# Questions and Answers on a Nanobody Interface with the von Hippel-Lindau Protein

The target is the von Hippel-Lindau disease tumor suppressor from an elasmobranch, the group of sharks and rays.

Target sequence: MPEIGNPDGGAGVGRLRSHHSRQNSFVTFCNCTGRSVRPVWINYHGQPETYAEMAAQSGRKMNTFTGHPWMFRDAISDDRLLVNGHDVFVSPPGQVNEIGQPRYIIVKITIPVYTLKERCLQVVRSLVKREDYRNLEIVRSLCDELEDHPQVLKDLQRLQQLAEQEEKSQNLE

Starting nanobody sequence: QVQLVETGGGLVQPGGSLRLSCTASGFLFSVVDMTWYRQAPGKQRELVAVIDSDDGRTNYTDSVRGRFTISRDNTKNMVYLQMNSLKPEDTAVYYCNVQDSDSWGQGTQVTVSS

This is the structural model for those sequences.
Amino acid sequence: MPEIGNPDGGAGVGRLRSHHSRQNSFVTFCNCTGRSVRPVWINYHGQPETYAEMAAQSGRKMNTFTGHPWMFRDAISDDRLLVNGHDVFVSPPGQVNEIGQPRYIIVKITIPVYTLKERCLQVVRSLVKREDYRNLEIVRSLCDELEDHPQVLKDLQRLQQLAEQEEKSQNLE
Amino acid sequence: QVQLVETGGGLVQPGGSLRLSCTASGFLFSVVDMTWYRQAPGKQRELVAVIDSDDGRTNYTDSVRGRFTISRDNTKNMVYLQMNSLKPEDTAVYYCNVQDSDSWGQGTQVTVSS
Repeated sequence: MPEIGNPDGGAGVGRLRSHHSRQNSFVTFCNCTGRSVRPVWINYHGQPETYAEMAAQSGRKMNTFTGHPWMFRDAISDDRLLVNGHDVFVSPPGQVNEIGQPRYIIVKITIPVYTLKERCLQVVRSLVKREDYRNLEIVRSLCDELEDHPQVLKDLQRLQQLAEQEEKSQNLE
Repeated sequence: QVQLVETGGGLVQPGGSLRLSCTASGFLFSVVDMTWYRQAPGKQRELVAVIDSDDGRTNYTDSVRGRFTISRDNTKNMVYLQMNSLKPEDTAVYYCNVQDSDSWGQGTQVTVSS
């Protein structure tokens, strides 16, 4: 389907985006990985915005808003990480405790179970400069995969497409 | 998963003191807030004290302010509740908890009676 209700809406106007909410959300992002982690906020236009890195095995309290999506990436390689076991975390409504203080919920950032191939590609990328991939004595298809580095924007665009397909399926029913 | 073990409860006379301990595992202890709750028979579980992960700032419900002190030791993954000037209305099972976790330990019974 063409864009409905949007006159040539930008690439960032997708289903997965922050909505202007005045309702606070209180979270503690816990980097449970051995990697430096880059938090990524999905803004009001469905585009990724990078926040400051989190060191391995560290935590950060964040005041955000209900309905705001977050993704998490390896700060160096942009490798995909999980948040509460999923690709995207959507901030829930904030609560306060009995003495009026914000109740921060724990949000765990973890490493997914990568395939052996994915891990090997990650290791090669850490050891070999991109301009040198073609000097490796490996098949062409593997060089192509090495060159296809992880990128949060590509993954977000894929997630946006999946969300649009799911909405179309629900509407046809 | 988060595992919590409370110890240090017992029978004490009014005006007495007890120190409760909680060992915690299964999470990054230093980055989460820790709380003490208590539950008297026939009543709902109520918050007693909170200690913040960032700056160690503490807060208390009014009924215990000035008598109870919450503290933590991040190197041992422990949180404590020092209870002074105990009153019969402090009688309850005391539980520690991690932020908005659904995990609870068995608690430790505190009984203040002559």

Every structure here is modelled, and every effect on binding comes from a calculation on the interface rather than from an experiment.

## 1. D100H

Q: I am wondering whether the D100H mutation makes this nanobody a weaker binder of the target. The template is the starting design, and residues are numbered sequentially along each chain.

A: Yes, a weaker binder, by prediction. D100 sits in CDR3, where it forms a salt bridge with the target's R103 and also packs against R103 and I105. H100 keeps only the I105 contact. Nearby, the binder's Q99 shifts from I106 to R103, and V98 picks up I106. The likely reason is charge: aspartate is negative and suits a positive arginine, while histidine is neutral or positive. The template stays as it was.

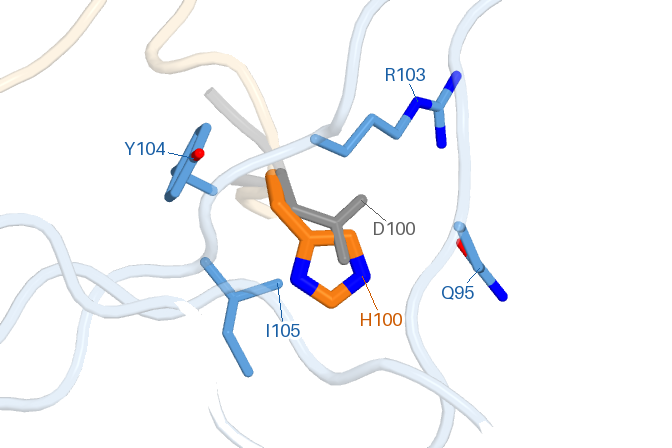
Close-up of D100H, with the old side chain in gray, the new one in orange and the target's Q95, R103, Y104 and I105 in blue. Throughout, dashed lines are the polar contacts of just the one model drawn; the text goes by what most predictions agree on, which may be fewer bonds.

## 2. D33Q with S53E

Q: Tag the D33Q, S53E variant with one of: better, worse, tie.

A: Worse, as modelled. D33, in CDR1, forms a salt bridge with the target's K61, and S53, in CDR2, only grazes that same lysine. The pair of mutations moves the acid from one loop to the other. E53 now packs against K61 and forms a salt bridge with it, while Q33 has little more than a glancing contact with Q101. N59 also loses its packing on Q101. A plausible reading is that an acid at 53 does not make up for the one missing at 33, though the two changes are not separated here. Neither is carried forward.

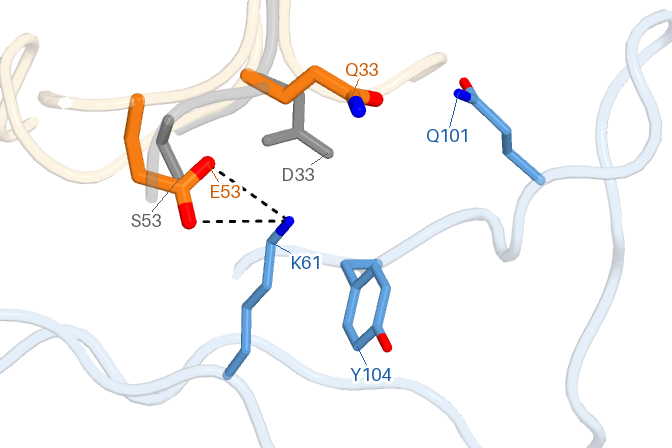
Close-up of S53E and D33Q, with the target's K61, Q101 and Y104 drawn.

## 3. D33K with S53R

Q: Can I order D33K together with S53R without worrying about losing binding?

A: No, predicted binding drops sharply. The template has D33 paired with the target's K61 and S53 just touching it. With K33 and R53 in place, the model does not settle on a trustworthy placement, so no new contacts can be read for either residue. Charge offers a simple explanation: both mutations bring a positive side chain towards a positive lysine, and one of them also removes a negative partner. How much each contributes is unknown. The template is unchanged.

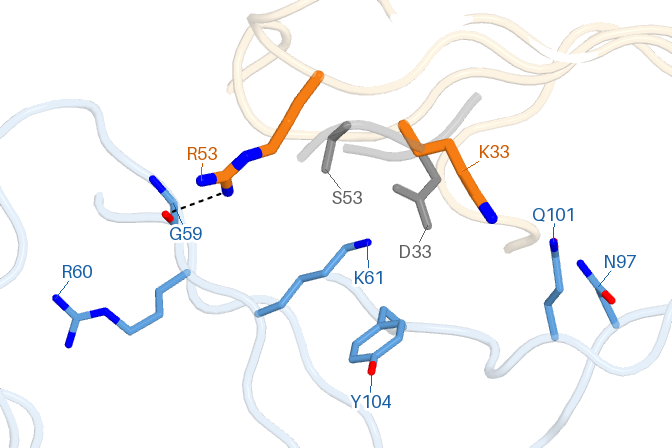
Close-up of S53R and D33K, with the target's G59, R60, K61, N97, Q101 and Y104 drawn.

## 4. N59L with D100S

Q: What happens to binding in the N59L, D100S variant?

A: It likely goes down. N59, in CDR2, packs on the target's I99 and Q101, and L59 keeps only Q101. In CDR3, D100 gives up its salt bridge with R103. S100 still packs on I105, and its side chain gains a hydrogen bond to the backbone of Y104. Q99 moves from I106 to R103, where its own backbone also forms a hydrogen bond. The new hydrogen bonds apparently do not repay what is lost, perhaps because serine carries no charge to offer R103. The share owed to N59L cannot be told apart. Both mutations are dropped.

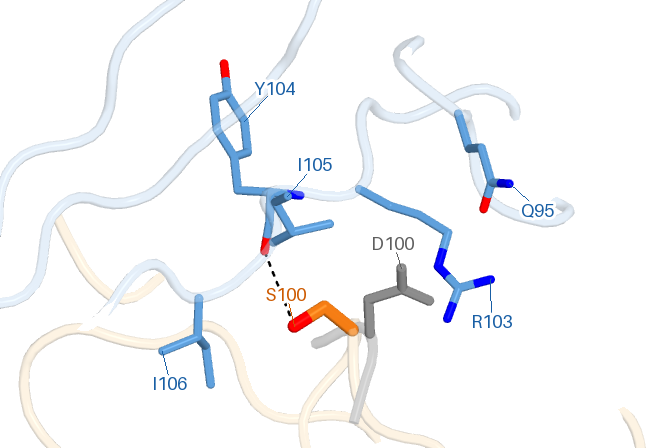
Close-up of D100S, with the target's Q95, R103, Y104, I105 and I106 drawn.

## 5. D33F

Q: Rate D33F as a modification to the nanobody's binding.

A: Harmful, most likely, and by a large margin. This mutation stands alone, so the predicted loss belongs to position 33. D33 contributes a salt bridge with the target's K61. F33 leaves the complex without a pose the model is sure of, so its contacts cannot be described. Phenylalanine is bulky and uncharged, so it can neither pair with the lysine nor occupy the same small space as aspartate, which probably accounts for the drop. D33 remains in the template.

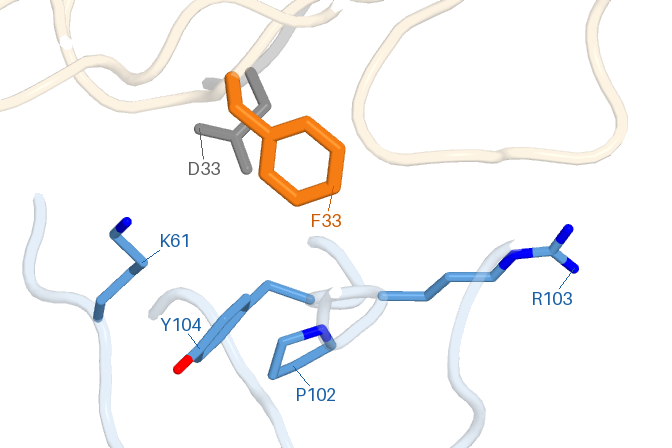
Close-up of D33F, with the target's K61, P102, R103 and Y104 drawn.

## 6. F27W

Q: I am wondering whether the F27W mutation makes this nanobody a weaker binder of the target.

A: Not weaker; stronger, according to the prediction. F27 lies at the start of CDR1 and has no lasting contact with the target. W27 packs against C30, N31, C32, Q57 and S58, a patch of neighboring strands. L28 gives up its packing on Q57, which the tryptophan now covers. Tryptophan is the larger aromatic residue, so the gain may come from the extra surface it buries. F27W is carried forward, and the template now has W27.

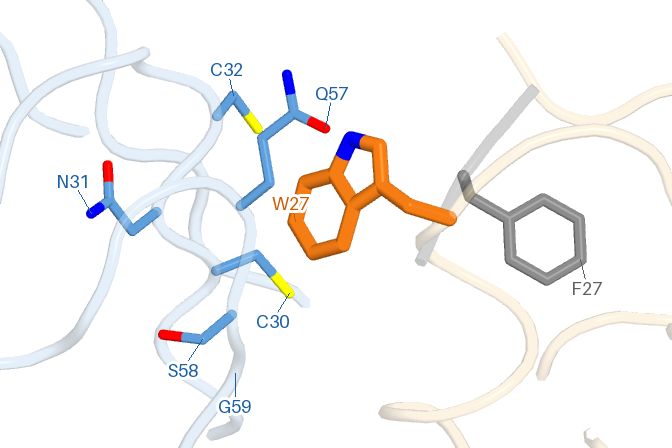
Close-up of F27W, with the old binder laid onto the new pose and the target's C30, N31, C32, Q57, S58 and G59 drawn.

## 7. V31N with S53Q

Q: Tag the V31N, S53Q variant with one of: better, worse, tie.

A: Worse, and far worse, by prediction. V31, in CDR1, packs on the target's G59 in the current template, and S53 makes slight contact with K61. Once both are changed, the modelled complex is too uncertain to assign contacts to N31 or Q53. One possible cause is that asparagine puts a polar group where a small nonpolar side chain had packed. Q53 may matter too, since the mutations were made together. The template keeps V31 and S53.

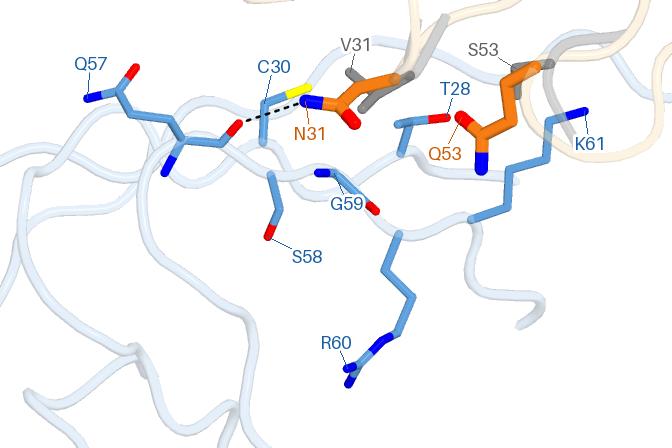
Close-up of V31N and S53Q, with the target's T28, C30, Q57, S58, G59, R60 and K61 drawn.

## 8. D54Q with D100R

Q: Can I order D54Q together with D100R without worrying about losing binding?

A: No, binding likely drops. D54, in CDR2, has only a light touch on the target's K61, and Q54 packs against it more fully. In CDR3, D100 exchanges its salt bridge with R103 for an arginine that packs on R103 and I105 and forms a hydrogen bond with Q95. R100 therefore has more neighbors than D100 had, yet the design scores lower. A likely reason is that two positive arginines now sit side by side, although D54Q may also play a part. Neither mutation is kept.

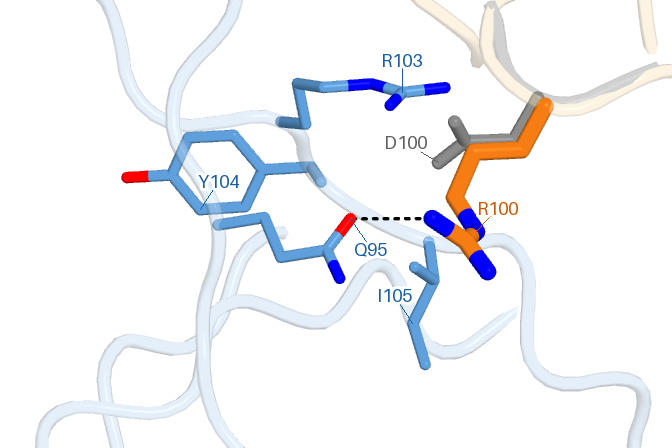
Close-up of D100R, with the target's Q95, R103, Y104 and I105 drawn.

## 9. L28I

Q: What happens to binding in the L28I variant?

A: It likely stays put. L28, in CDR1, packs on the target's C30. I28 does the same and reaches I106 as well. The added contact brings no clear predicted gain. That fits the chemistry, since leucine and isoleucine are nonpolar side chains of the same size that differ only in shape. With no improvement, L28 stays in the template.

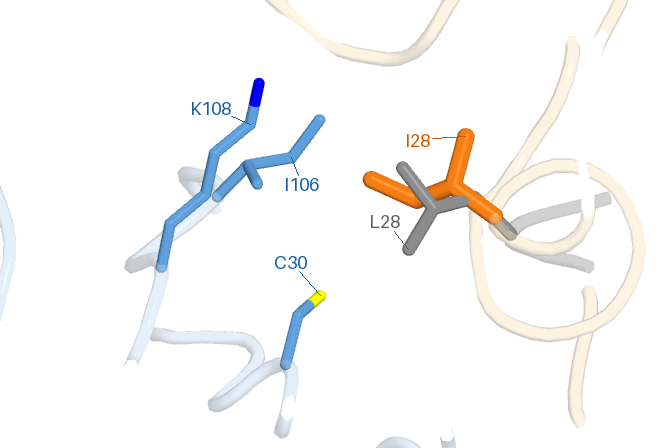
Close-up of L28I, with the target's C30, I106 and K108 drawn.

## 10. D54E

Q: Rate D54E as a modification to the nanobody's binding.

A: Neutral, most likely. D54 barely meets the target's K61, while E54 packs against it. Both side chains are negative, and glutamate is simply one carbon longer, so the character of the contact near the lysine is probably much the same. The closer packing does not register as a predicted improvement. The template keeps D54.

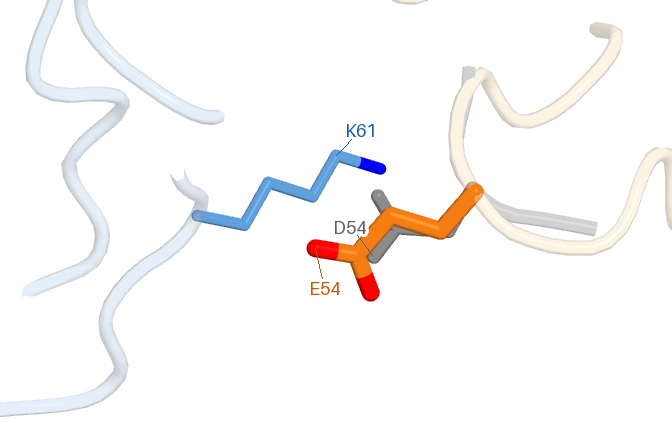
Close-up of D54E, with the target's K61 drawn.

## 11. W27T

Q: I am wondering whether the W27T mutation makes this nanobody a weaker binder of the target.

A: Not weaker, just about equivalent, by prediction. This is a puzzle, because W27 packs on five target residues (C30, N31, C32, Q57 and S58) and T27 holds on to none of them. L28 makes up part of the difference by packing on C32 and Q57. That shift may explain the tie, but the contacts do not settle the matter. The result does suggest that a long contact list at position 27 is worth less than it looks. The template keeps W27.

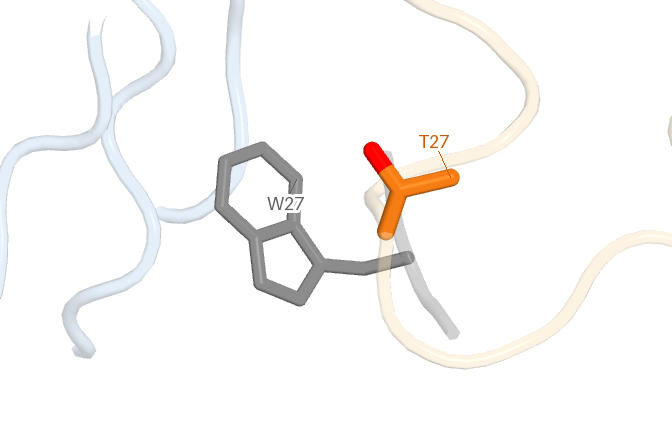
Close-up of W27T, with the old binder laid onto the new pose and no target residue close enough to be drawn.

## 12. L28A

Q: Tag the L28A variant with one of: better, worse, tie.

A: Worse, by a wide margin in the prediction. L28 packs on the target's C30, and A28 has no lasting contact with the target at all. Alanine is nonpolar too, so the difference is mainly one of size: its side chain is probably too short to fill the space that leucine occupies. L28 remains in the template.

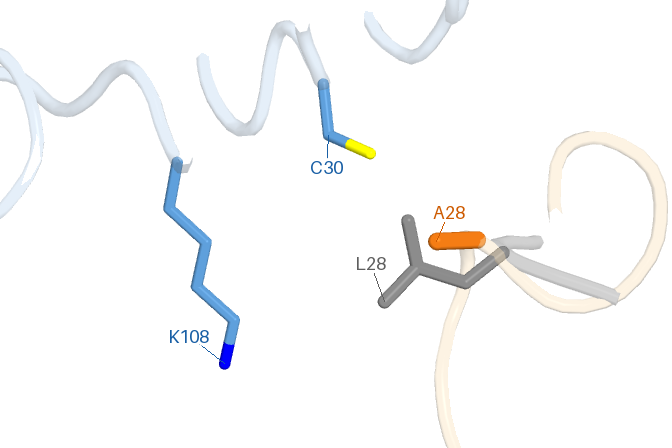
Close-up of L28A, with the target's C30 and K108 drawn.

## 13. L28Y with D100N

Q: Can I order L28Y together with D100N without worrying about losing binding?

A: No, the model expects weaker binding. Y28 leaves C30 and turns to the target's K108, packing on it and forming a hydrogen bond. N100 loses the salt bridge and packing that D100 had with R103, and rests on I105 instead. Asparagine is close to aspartate in size but has no charge, so the lost attraction to R103 is a reasonable suspect. The move at position 28 could be another, and the pair does not show which matters more. The template is unchanged.

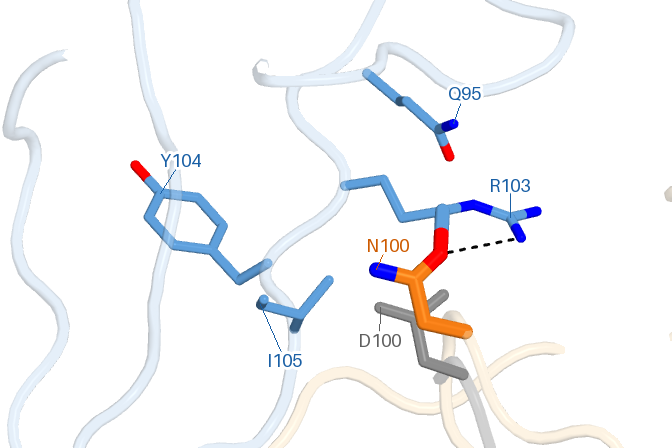
Close-up of D100N, with the target's Q95, R103, Y104 and I105 drawn.

## 14. D33S

Q: What happens to binding in the D33S variant?

A: It likely goes down. D33 forms a salt bridge with the target's K61, while S33 merely brushes it. D54 responds by forming a salt bridge with K61 of its own, yet the predicted binding still falls. Serine is small and polar but uncharged, so the loss probably reflects the missing negative charge at this position, which a neighboring acid does not fully replace. D33 stays.

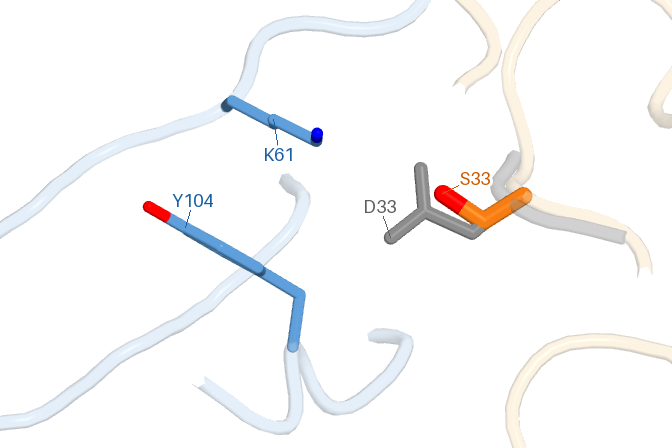
Close-up of D33S, with the target's K61 and Y104 drawn.

## 15. D100P

Q: Rate D100P as a modification to the nanobody's binding.

A: Harmful, most likely. D100 packs on the target's R103 and forms a salt bridge with it. P100 loses both and packs on I105. Proline has no charge and no polar side-chain group, so it cannot answer the arginine, and the new nonpolar contact seems not to compensate. The template keeps D100.

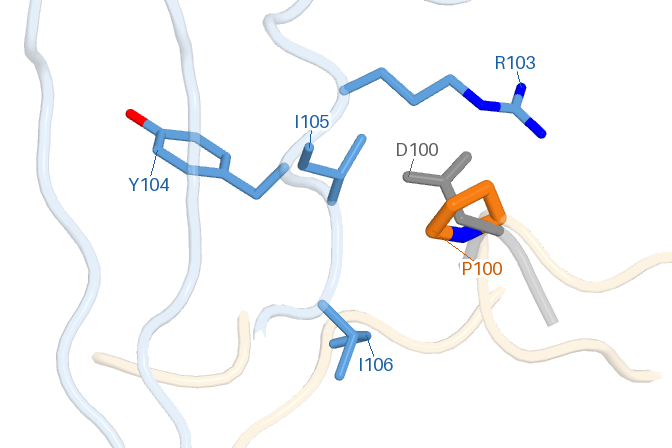
Close-up of D100P, with the target's R103, Y104, I105 and I106 drawn.

## 16. L28I with V98S

Q: I am wondering whether the L28I and V98S mutations together make this nanobody a weaker binder of the target.

A: Not weaker; stronger, in the prediction. I28 packs on the target's C30, I106 and K108, where L28 had only C30. In CDR3, V98 and S98 alike make just a faint contact with I106, but their neighbors change. Q99 gains a hydrogen bond with N97, and the side chain of D100 gains one to the backbone of I106 while giving up its packing on R103. L28I alone was a tie, so V98S, or the combination, may be what helps, perhaps by letting CDR3 settle differently. Both are carried forward, and the template now has W27, I28 and S98.

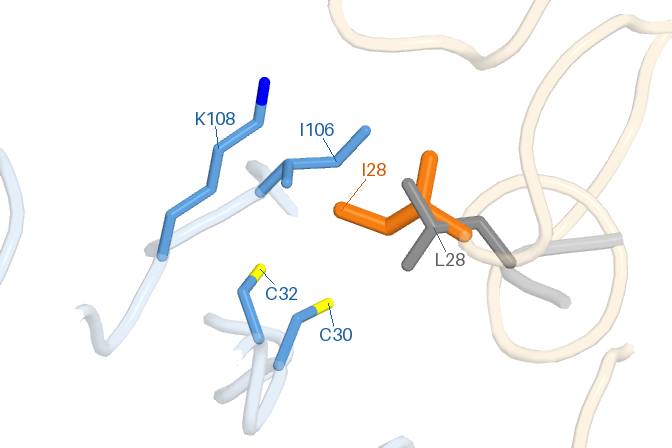
Close-up of L28I, with the target's C30, C32, I106 and K108 drawn.

## 17. W27G with V31Q

Q: Tag the W27G, V31Q variant with one of: better, worse, tie.

A: Worse, and by a large predicted margin. G27 has no side chain to speak of and keeps only a trace of contact with Q57, where W27 packed on five target residues. Q31 looks busier than V31: it adds C30 and Q57 to S58 and G59, and its side chain forms hydrogen bonds to the backbone of N31 and Q57. Those gains do not rescue the design. Glycine's flexibility or the cost of burying a polar glutamine could be responsible, but the contacts do not decide between them. The template keeps W27 and V31.

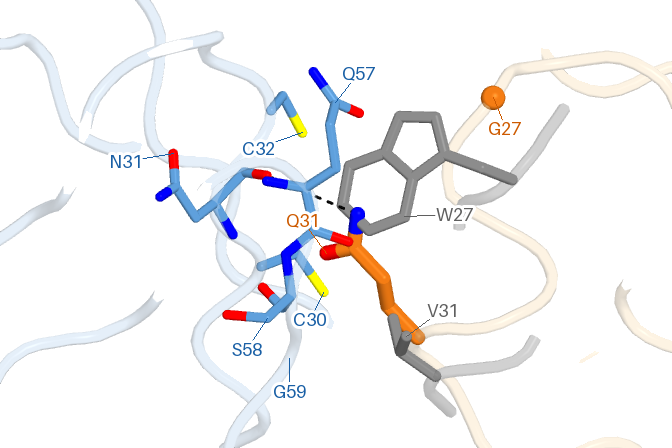
Close-up of V31Q and W27G, with the target's C30, N31, C32, Q57, S58 and G59 drawn.

## 18. I28Y with V32I

Q: Can I order I28Y together with V32I without worrying about losing binding?

A: No, predicted binding falls heavily. Y28 gives up C30 and I106, keeping only K108, to which it adds a hydrogen bond. V32, also in CDR1, packs on the target's I106, and I32 still does. Since position 32 keeps its contact, the losses at 28 are the more visible change, perhaps because a large, partly polar tyrosine fits poorly among nonpolar neighbors. The pairing leaves that unproven. Neither mutation is adopted.

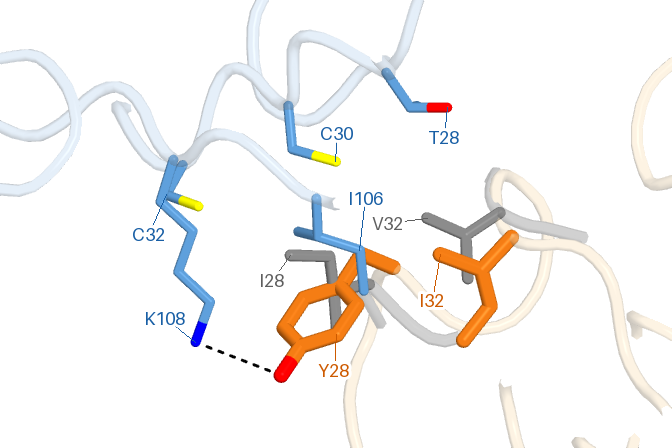
Close-up of I28Y and V32I, with the target's T28, C30, C32, I106 and K108 drawn.

## The final design

The best design carries F27W, L28I and V98S, and its predicted binding is far better than that of the start.

Final nanobody sequence: QVQLVETGGGLVQPGGSLRLSCTASGWIFSVVDMTWYRQAPGKQRELVAVIDSDDGRTNYTDSVRGRFTISRDNTKNMVYLQMNSLKPEDTAVYYCNSQDSDSWGQGTQVTVSS

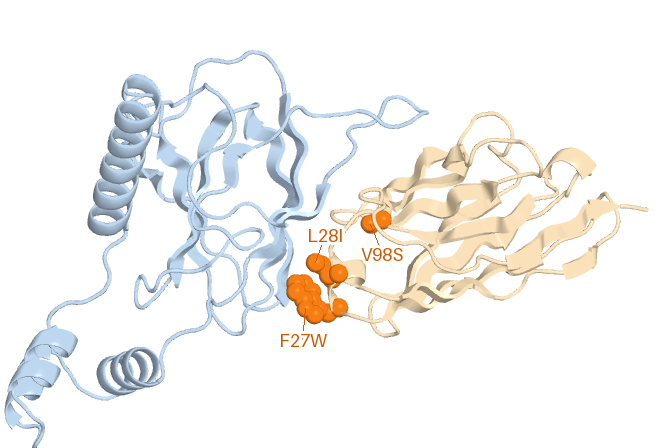
The whole final complex, with the target in pale blue, the binder in pale orange and the side chains that differ from the start as orange spheres.

## What this target wants from a binder

The predictions favor negative charge facing the target's K61. D33 matters most clearly: serine and phenylalanine each lowered the result on their own, and acids nearby did not make up for the loss. D52 also pairs with K61 but was never varied. At position 54, aspartate and glutamate serve equally well.

Position 100 also favors aspartate. Histidine and proline were worse alone, and serine, arginine and asparagine were worse in company. Its partner can change, from R103 at the start to the backbone of I106 in the final design.

Position 28 calls for a mid-sized nonpolar side chain against C30 and I106. Leucine and isoleucine tie, alanine is too small, and tyrosine appeared only in losing pairs. V31 and V32 also supply nonpolar contacts. Polar replacements at 31 did badly, though always alongside another mutation.

At position 27, tryptophan improved on phenylalanine, yet threonine matched it, so its value is uncertain. Serine at 98 is promising but untested alone. L47 and N59 cover the loop from N97 to Q101; L47 was never changed, and N59 only once, in a pair.

What to avoid, on these predictions, is positive charge near K61 or R103, lost bulk at position 28, and trust in contact counts alone.